User: How does a binder grip a surface where acidic side chains surround a few hydrophobic ones? The target is a bacteriocin immunity protein from Enterobacteriaceae.

Target: MSNPNQLVKIIADFAIFLEFNDEDTLNPDAAVEMMESIAADLDLLSNDEKVNLIKSFDDISKMYSGEEADFVKDLPDTFGLR

Starting minibinder: SKKKKRRKKRRELVKFLVALRKLMKEIGITDEKEIERIKKLMKKVIKSVLGGDDEELVELVEKALEKLKDEYEEYKDEIQDLIEEFKKLIQ

Advisor: This design offers arginines and lysines to the acids, and leucine and valines to the hydrophobic patch, mostly from its first helix. All structures and binding outcomes here are computed, not measured.

User: Does editing the binder's arginine 7 to tyrosine, arginine 10 to glutamine and lysine 43 to aspartate improve binding?

Advisor: No, predicted binding is neither better nor worse. Salt bridges to target Glu67 and Glu23 disappear, and Asp43 sits near the like-charged target Glu33. New hydrogen bonds to the target backbone may compensate: Tyr7 reaches Phe20 and Asn21, and Gln10 reaches Leu18.

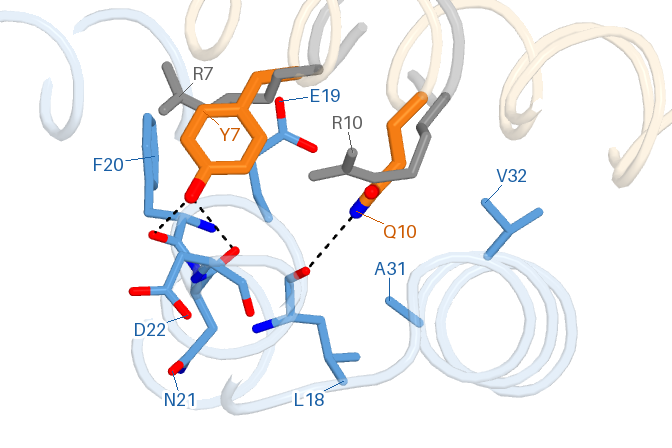
Arginine 7 to tyrosine and arginine 10 to glutamine (old gray, new orange), with target Leu18, Phe20 and Asn21 (blue). In every panel, a dashed line is a polar contact in that particular model; the text follows the consensus of the predictions, so the two can differ.

User: Will lysine 47 to arginine let the binder engage more strongly?

Advisor: No, about as strongly in the prediction. Either side chain forms a salt bridge with target Asp29.

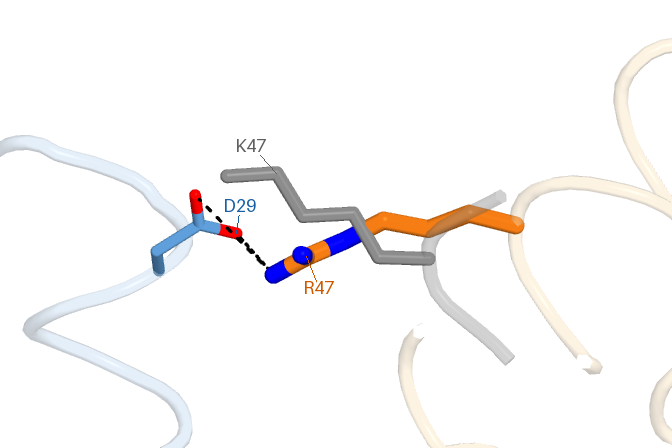
Lysine 47 to arginine, beside target Asp29.

User: Is the lysine 22 to arginine variant stronger than the running best?

Advisor: No, it is modelled as equivalent. Both residues hydrogen-bond to the backbone of target Gly80, although binder Glu36 now lies near target Glu33.

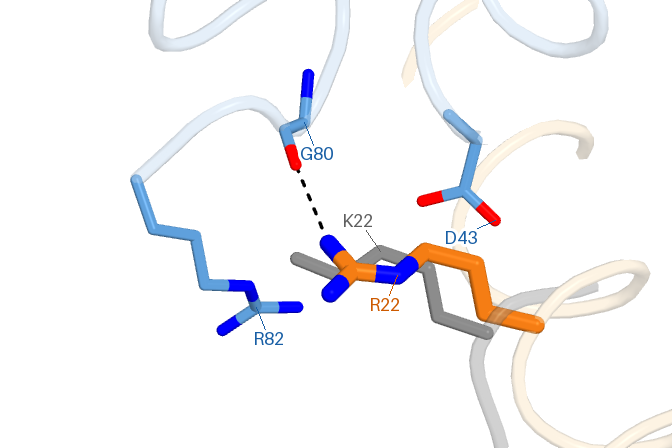
Lysine 22 to arginine, with target Asp43 and Gly80.

User: Is lysine 4 to tyrosine an improvement?

Advisor: No, computed binding stays level. Tyr4 gives up the salt bridge to target Glu67, and binder Arg7 loses its hydrogen bond to target Glu19, so both links seem dispensable.

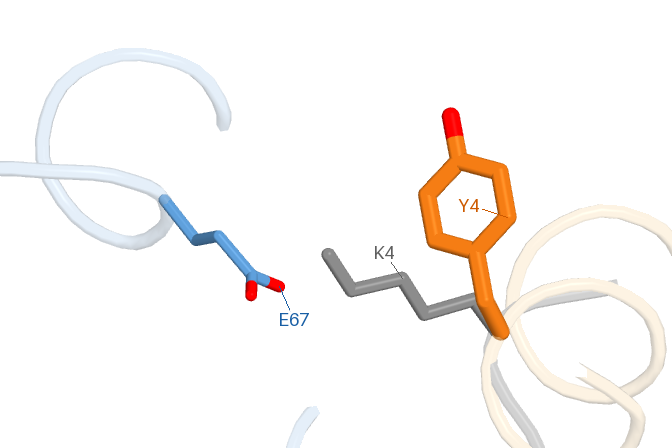
Lysine 4 to tyrosine, with target Glu67.

User: Will leucine 13 to tyrosine tighten the grip?

Advisor: No, the expected grip is similar. The ring rests against target Val32 as leucine does, finding no additional partner.

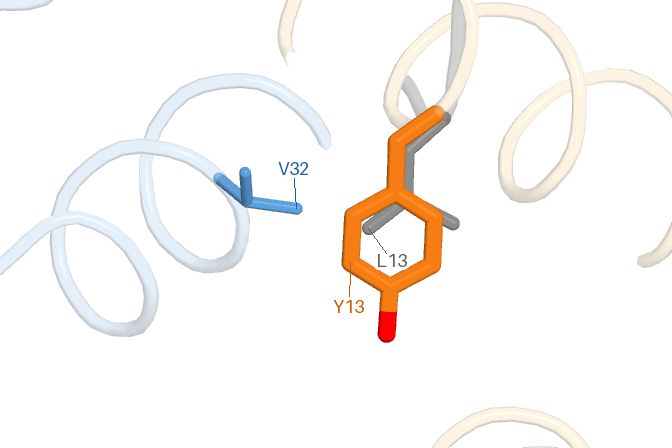
Leucine 13 to tyrosine, beside target Val32.

User: Do arginine 10 to tryptophan, arginine 11 to serine and arginine 21 to tyrosine make a stronger binder?

Advisor: No, it is predicted to be far weaker, and cannot be placed reliably. Removing the arginines that pair with target Glu23 and Glu19 is a plausible cause, but this step isolates no single edit.

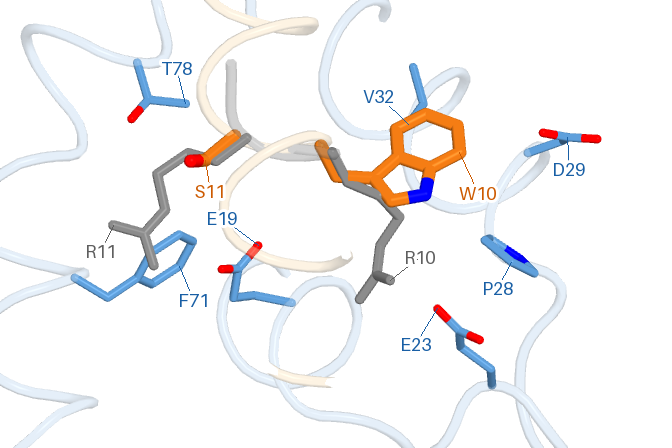
Arginine 10 to tryptophan and arginine 11 to serine, overlaid on the earlier pose near target Glu19 and Glu23.

User: Does binding improve with arginine 10 to lysine, leucine 13 to proline and valine 18 to isoleucine?

Advisor: No, the prediction is a large regression, with no dependable docking. The original residues contact target Glu23, Val32 and Ala39, among others. Proline may disrupt the first helix, though the other edits could contribute.

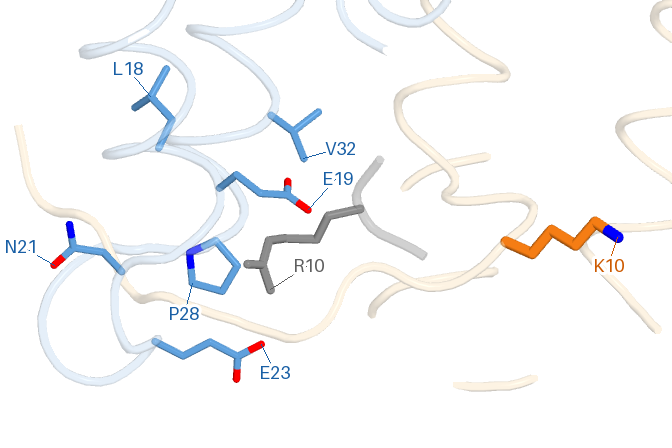
Arginine 10 to lysine, overlaid on the earlier pose near target Glu23 and Val32.

User: Will arginine 6 to lysine strengthen engagement?

Advisor: No, modelled strength is about the same. Lys6 keeps the salt bridge to target Glu23, while binder Arg10 loses its own, and the binder's Glu36 approaches the target's Glu36.

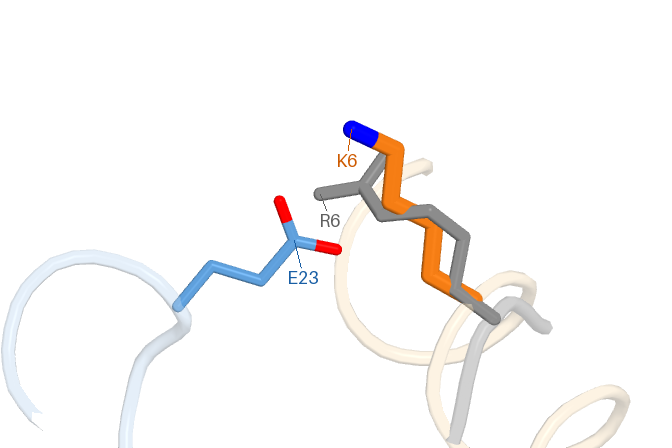
Arginine 6 to lysine, beside target Glu23.

User: Is the arginine 7 to lysine variant stronger?

Advisor: No, it is predicted to be equivalent. Lys7 only grazes target Glu19 and Phe20 and drops the bridge to target Glu67. Binder Arg10 may compensate, trading the target's Glu23 for its Leu18, Asn21 and Ala31.

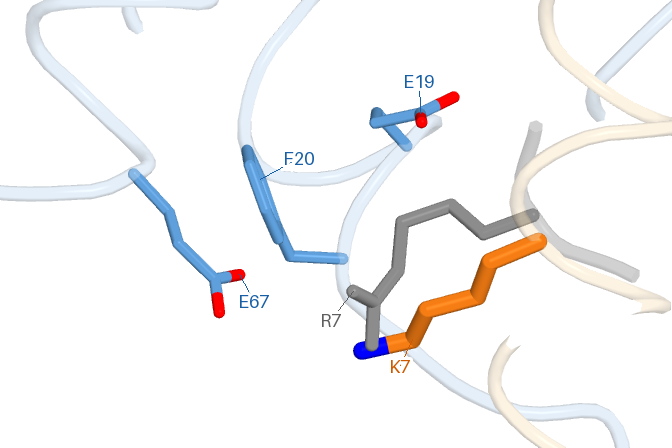
Arginine 7 to lysine, with target Glu19, Phe20 and Glu67.

User: Are arginine 6 to valine, valine 14 to isoleucine and lysine 22 to aspartate an improvement?

Advisor: No, a computed regression, with placement uncertain. Val6 cannot form a salt bridge with target Glu23, nor can the Asp22 side chain donate a hydrogen bond to target Gly80. Ile14 adds bulk where valine meets target Val32 and Met35. Any of these could matter.

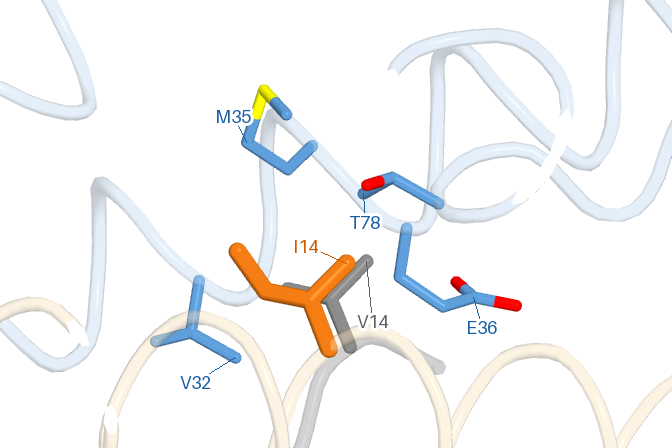
Valine 14 to isoleucine, with target Val32 and Met35.

User: Will arginine 21 to glutamate, lysine 22 to glutamine and glutamate 85 to glutamine make it engage more strongly?

Advisor: Yes, more strongly by prediction, so this replaces the starting design as the running best. Gln22 keeps the hydrogen bond to target Gly80, nestles against it, and adds another to target Asp43. That may outweigh Glu21 leaving target Ala40 and lying near the like-charged target Glu36. Gln85 makes no lasting contact, and credit cannot be divided.

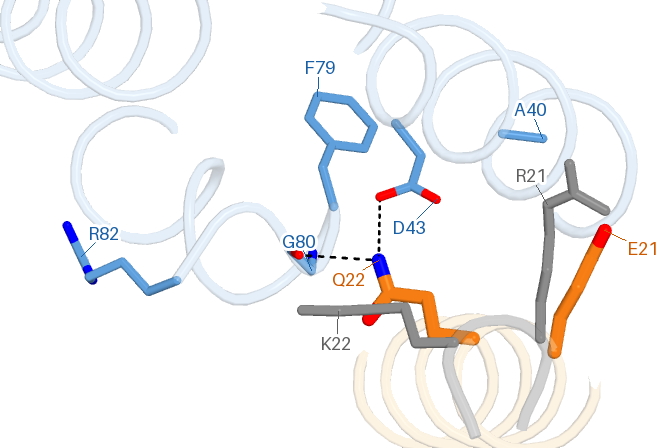
Lysine 22 to glutamine and arginine 21 to glutamate, with target Ala40, Asp43 and Gly80.

User: Is the alanine 64 to glutamate variant stronger than that running best?

Advisor: Yes, it is modelled as stronger, and the edit is kept. Neither residue at this third-helix position holds the target, but contacts shift elsewhere. Binder Lys25 pairs with target Asp43, while binder Met42 and Ile46 settle against target Glu36 and Asp29, which lose salt bridges to binder Lys39, Lys43 and Lys47. The effect appears indirect, and its cause is unclear.

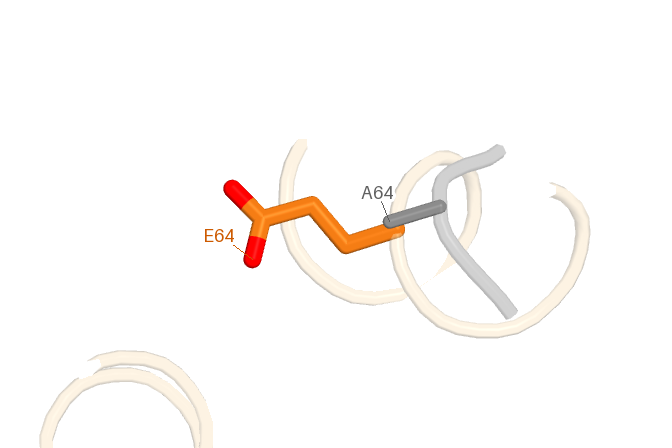
Alanine 64 to glutamate, with the old binder overlaid on the new pose and no target residue nearby.

User: Do phenylalanine 16 to threonine, glutamate 21 to arginine and glutamate 73 to proline improve binding?

Advisor: Yes, a predicted improvement, and all three carry forward. Restored Arg21 replaces repulsion from target Glu36 with a salt bridge and lies against target Ala40. Target Asp43 loses its hydrogen bond to binder Gln22 but gains one, through its backbone, to binder Lys25. The charge reversal is a likely contributor, though Thr16 and the loop residue Pro73 could act without touching the target.

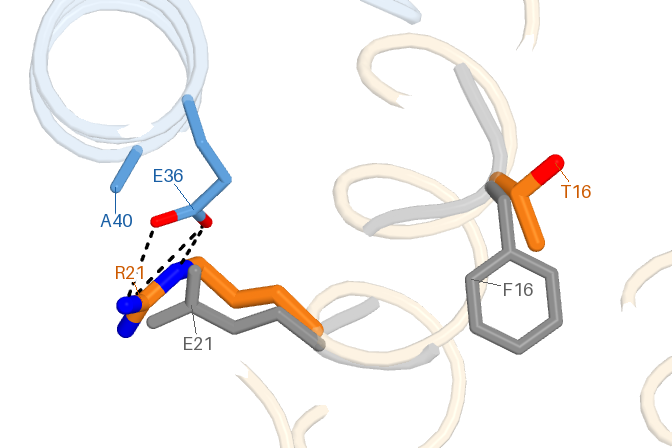
Glutamate 21 to arginine and phenylalanine 16 to threonine, with target Glu36 and Ala40.

User: Will valine 14 to isoleucine, arginine 21 to lysine and leucine 50 to methionine strengthen the hold?

Advisor: No, the expected hold is far weaker. Ile14 additionally reaches target Thr78, but Lys21 keeps only its salt bridge, and Met50 loses contact with target Asp29. Lost packing or crowding may be responsible, since charge is unchanged.

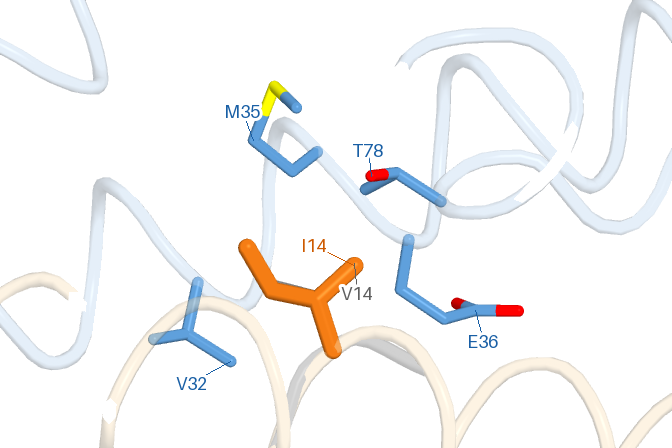
Valine 14 to isoleucine, with target Val32, Met35 and Thr78.

User: Is the binder stronger with arginine 6 to lysine, arginine 7 to lysine and lysine 43 to arginine?

Advisor: No, it is computed to be weaker. Lys7 loses the bridge to target Glu67 and most packing against target Glu19 and Phe20, while binder Arg10 releases target Glu23. Position 43 still just brushes target Glu33. Each edit to lysine is tolerated alone in the starting design, so the combination or the changed background may matter.

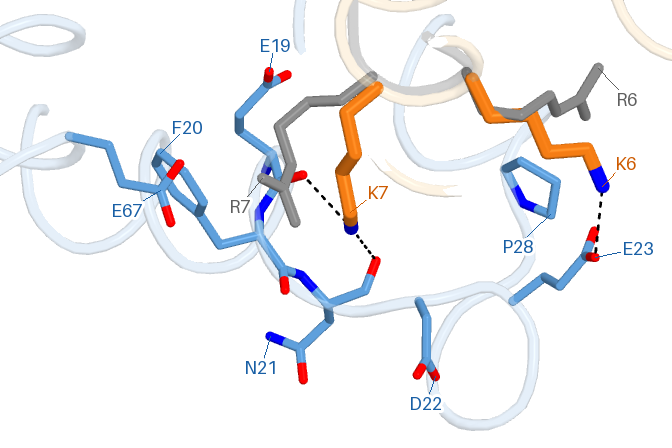
Arginines 6 and 7 to lysine, with target Glu19, Glu23 and Glu67.

User: Do glutamine 22 to valine, lysine 47 to tyrosine and leucine 50 to glutamate represent an improvement?

Advisor: No, a large predicted regression. Val22 loses the hydrogen bond to target Gly80, and Glu50 abandons target Pro28 and Asp29, perhaps repelled by the latter. Tyr47 leans on target Asp29 and second-helix salt bridges form, apparently without making up the loss.

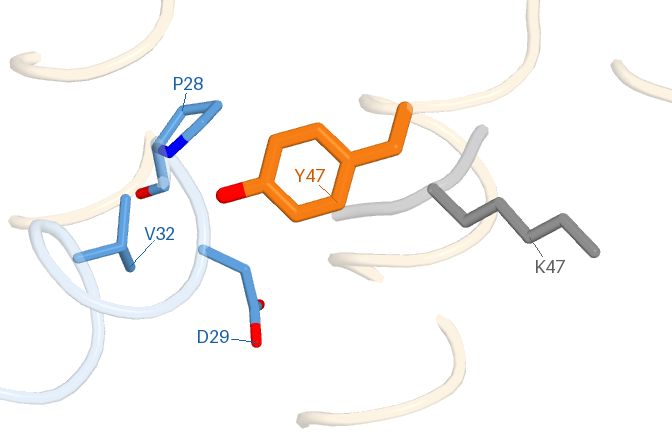
Lysine 47 to tyrosine near target Asp29, with the old binder overlaid on the new pose.

User: Will arginine 6 to lysine, lysine 25 to threonine and isoleucine 46 to threonine give firmer engagement?

Advisor: No, modelled engagement is weaker. Thr25 no longer reaches target Asp43, and Thr46 keeps target Asp29 and Val32 but loses Glu33. Lys6 still pairs with target Glu23, while binder Arg10 lets go of it and of target Pro28. The shorter side chains probably cover the site less well.

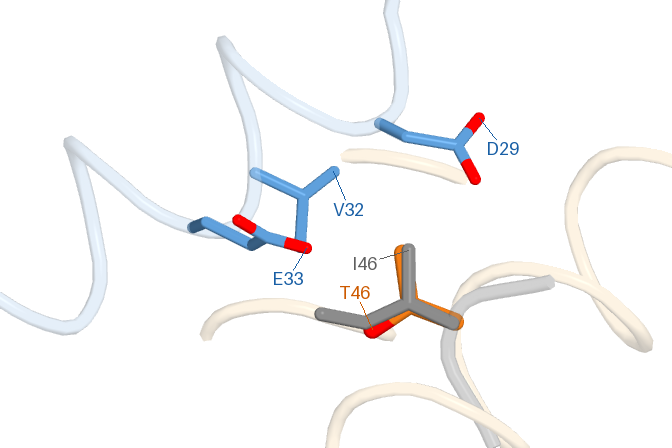
Isoleucine 46 to threonine, with target Asp29, Val32 and Glu33.

User: Is the leucine 60 to asparagine variant stronger?

Advisor: No, it is predicted to be equivalent, so the running best stands. Neither residue at this third-helix position has a stable target contact.

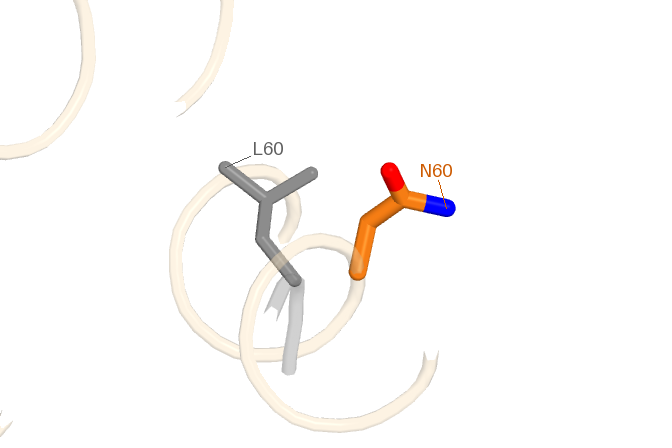
Leucine 60 to asparagine, with no target residue nearby.

User: Which design is best overall?

Advisor: The one carrying phenylalanine 16 to threonine, lysine 22 to glutamine, alanine 64 to glutamate, glutamate 73 to proline and glutamate 85 to glutamine. It is predicted to bind far better than the start, with a confidently modelled interface.

Its sequence: SKKKKRRKKRRELVKTLVALRQLMKEIGITDEKEIERIKKLMKKVIKSVLGGDDEELVELVEKELEKLKDEYPEYKDEIQDLIEQFKKLIQ

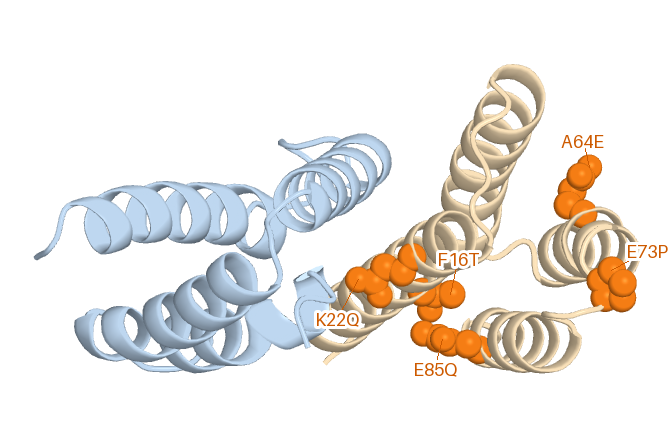
The final complex, with the target pale blue, the binder pale orange and side chains differing from the start as orange spheres.

User: What does this target want from a binder?

Advisor: The predictions favor a positively charged first helix with a compact hydrophobic centre. Binder Arg6, Arg7, Arg10 and Arg11 meet target Glu19, Glu23 and Glu67, while binder Leu13, Val14 and Val18 cover target Val32, Met35 and Ala39. Further along, they favor arginine at 21 for both charge and packing, a hydrogen-bond donor at 22 for target Gly80, and lysine at 25 for target Asp43. On the second helix, hydrophobic Met42, Ile46 and Leu50 seem more useful than additional salt bridges, and Glu64 helps from outside the interface.

The predicted setbacks all involve combined edits, so blame is tentative. They argue against replacing several interface arginines at once, putting proline in the first helix, enlarging Val14, shortening Lys25 and Ile46, or placing an acid at binder position 50.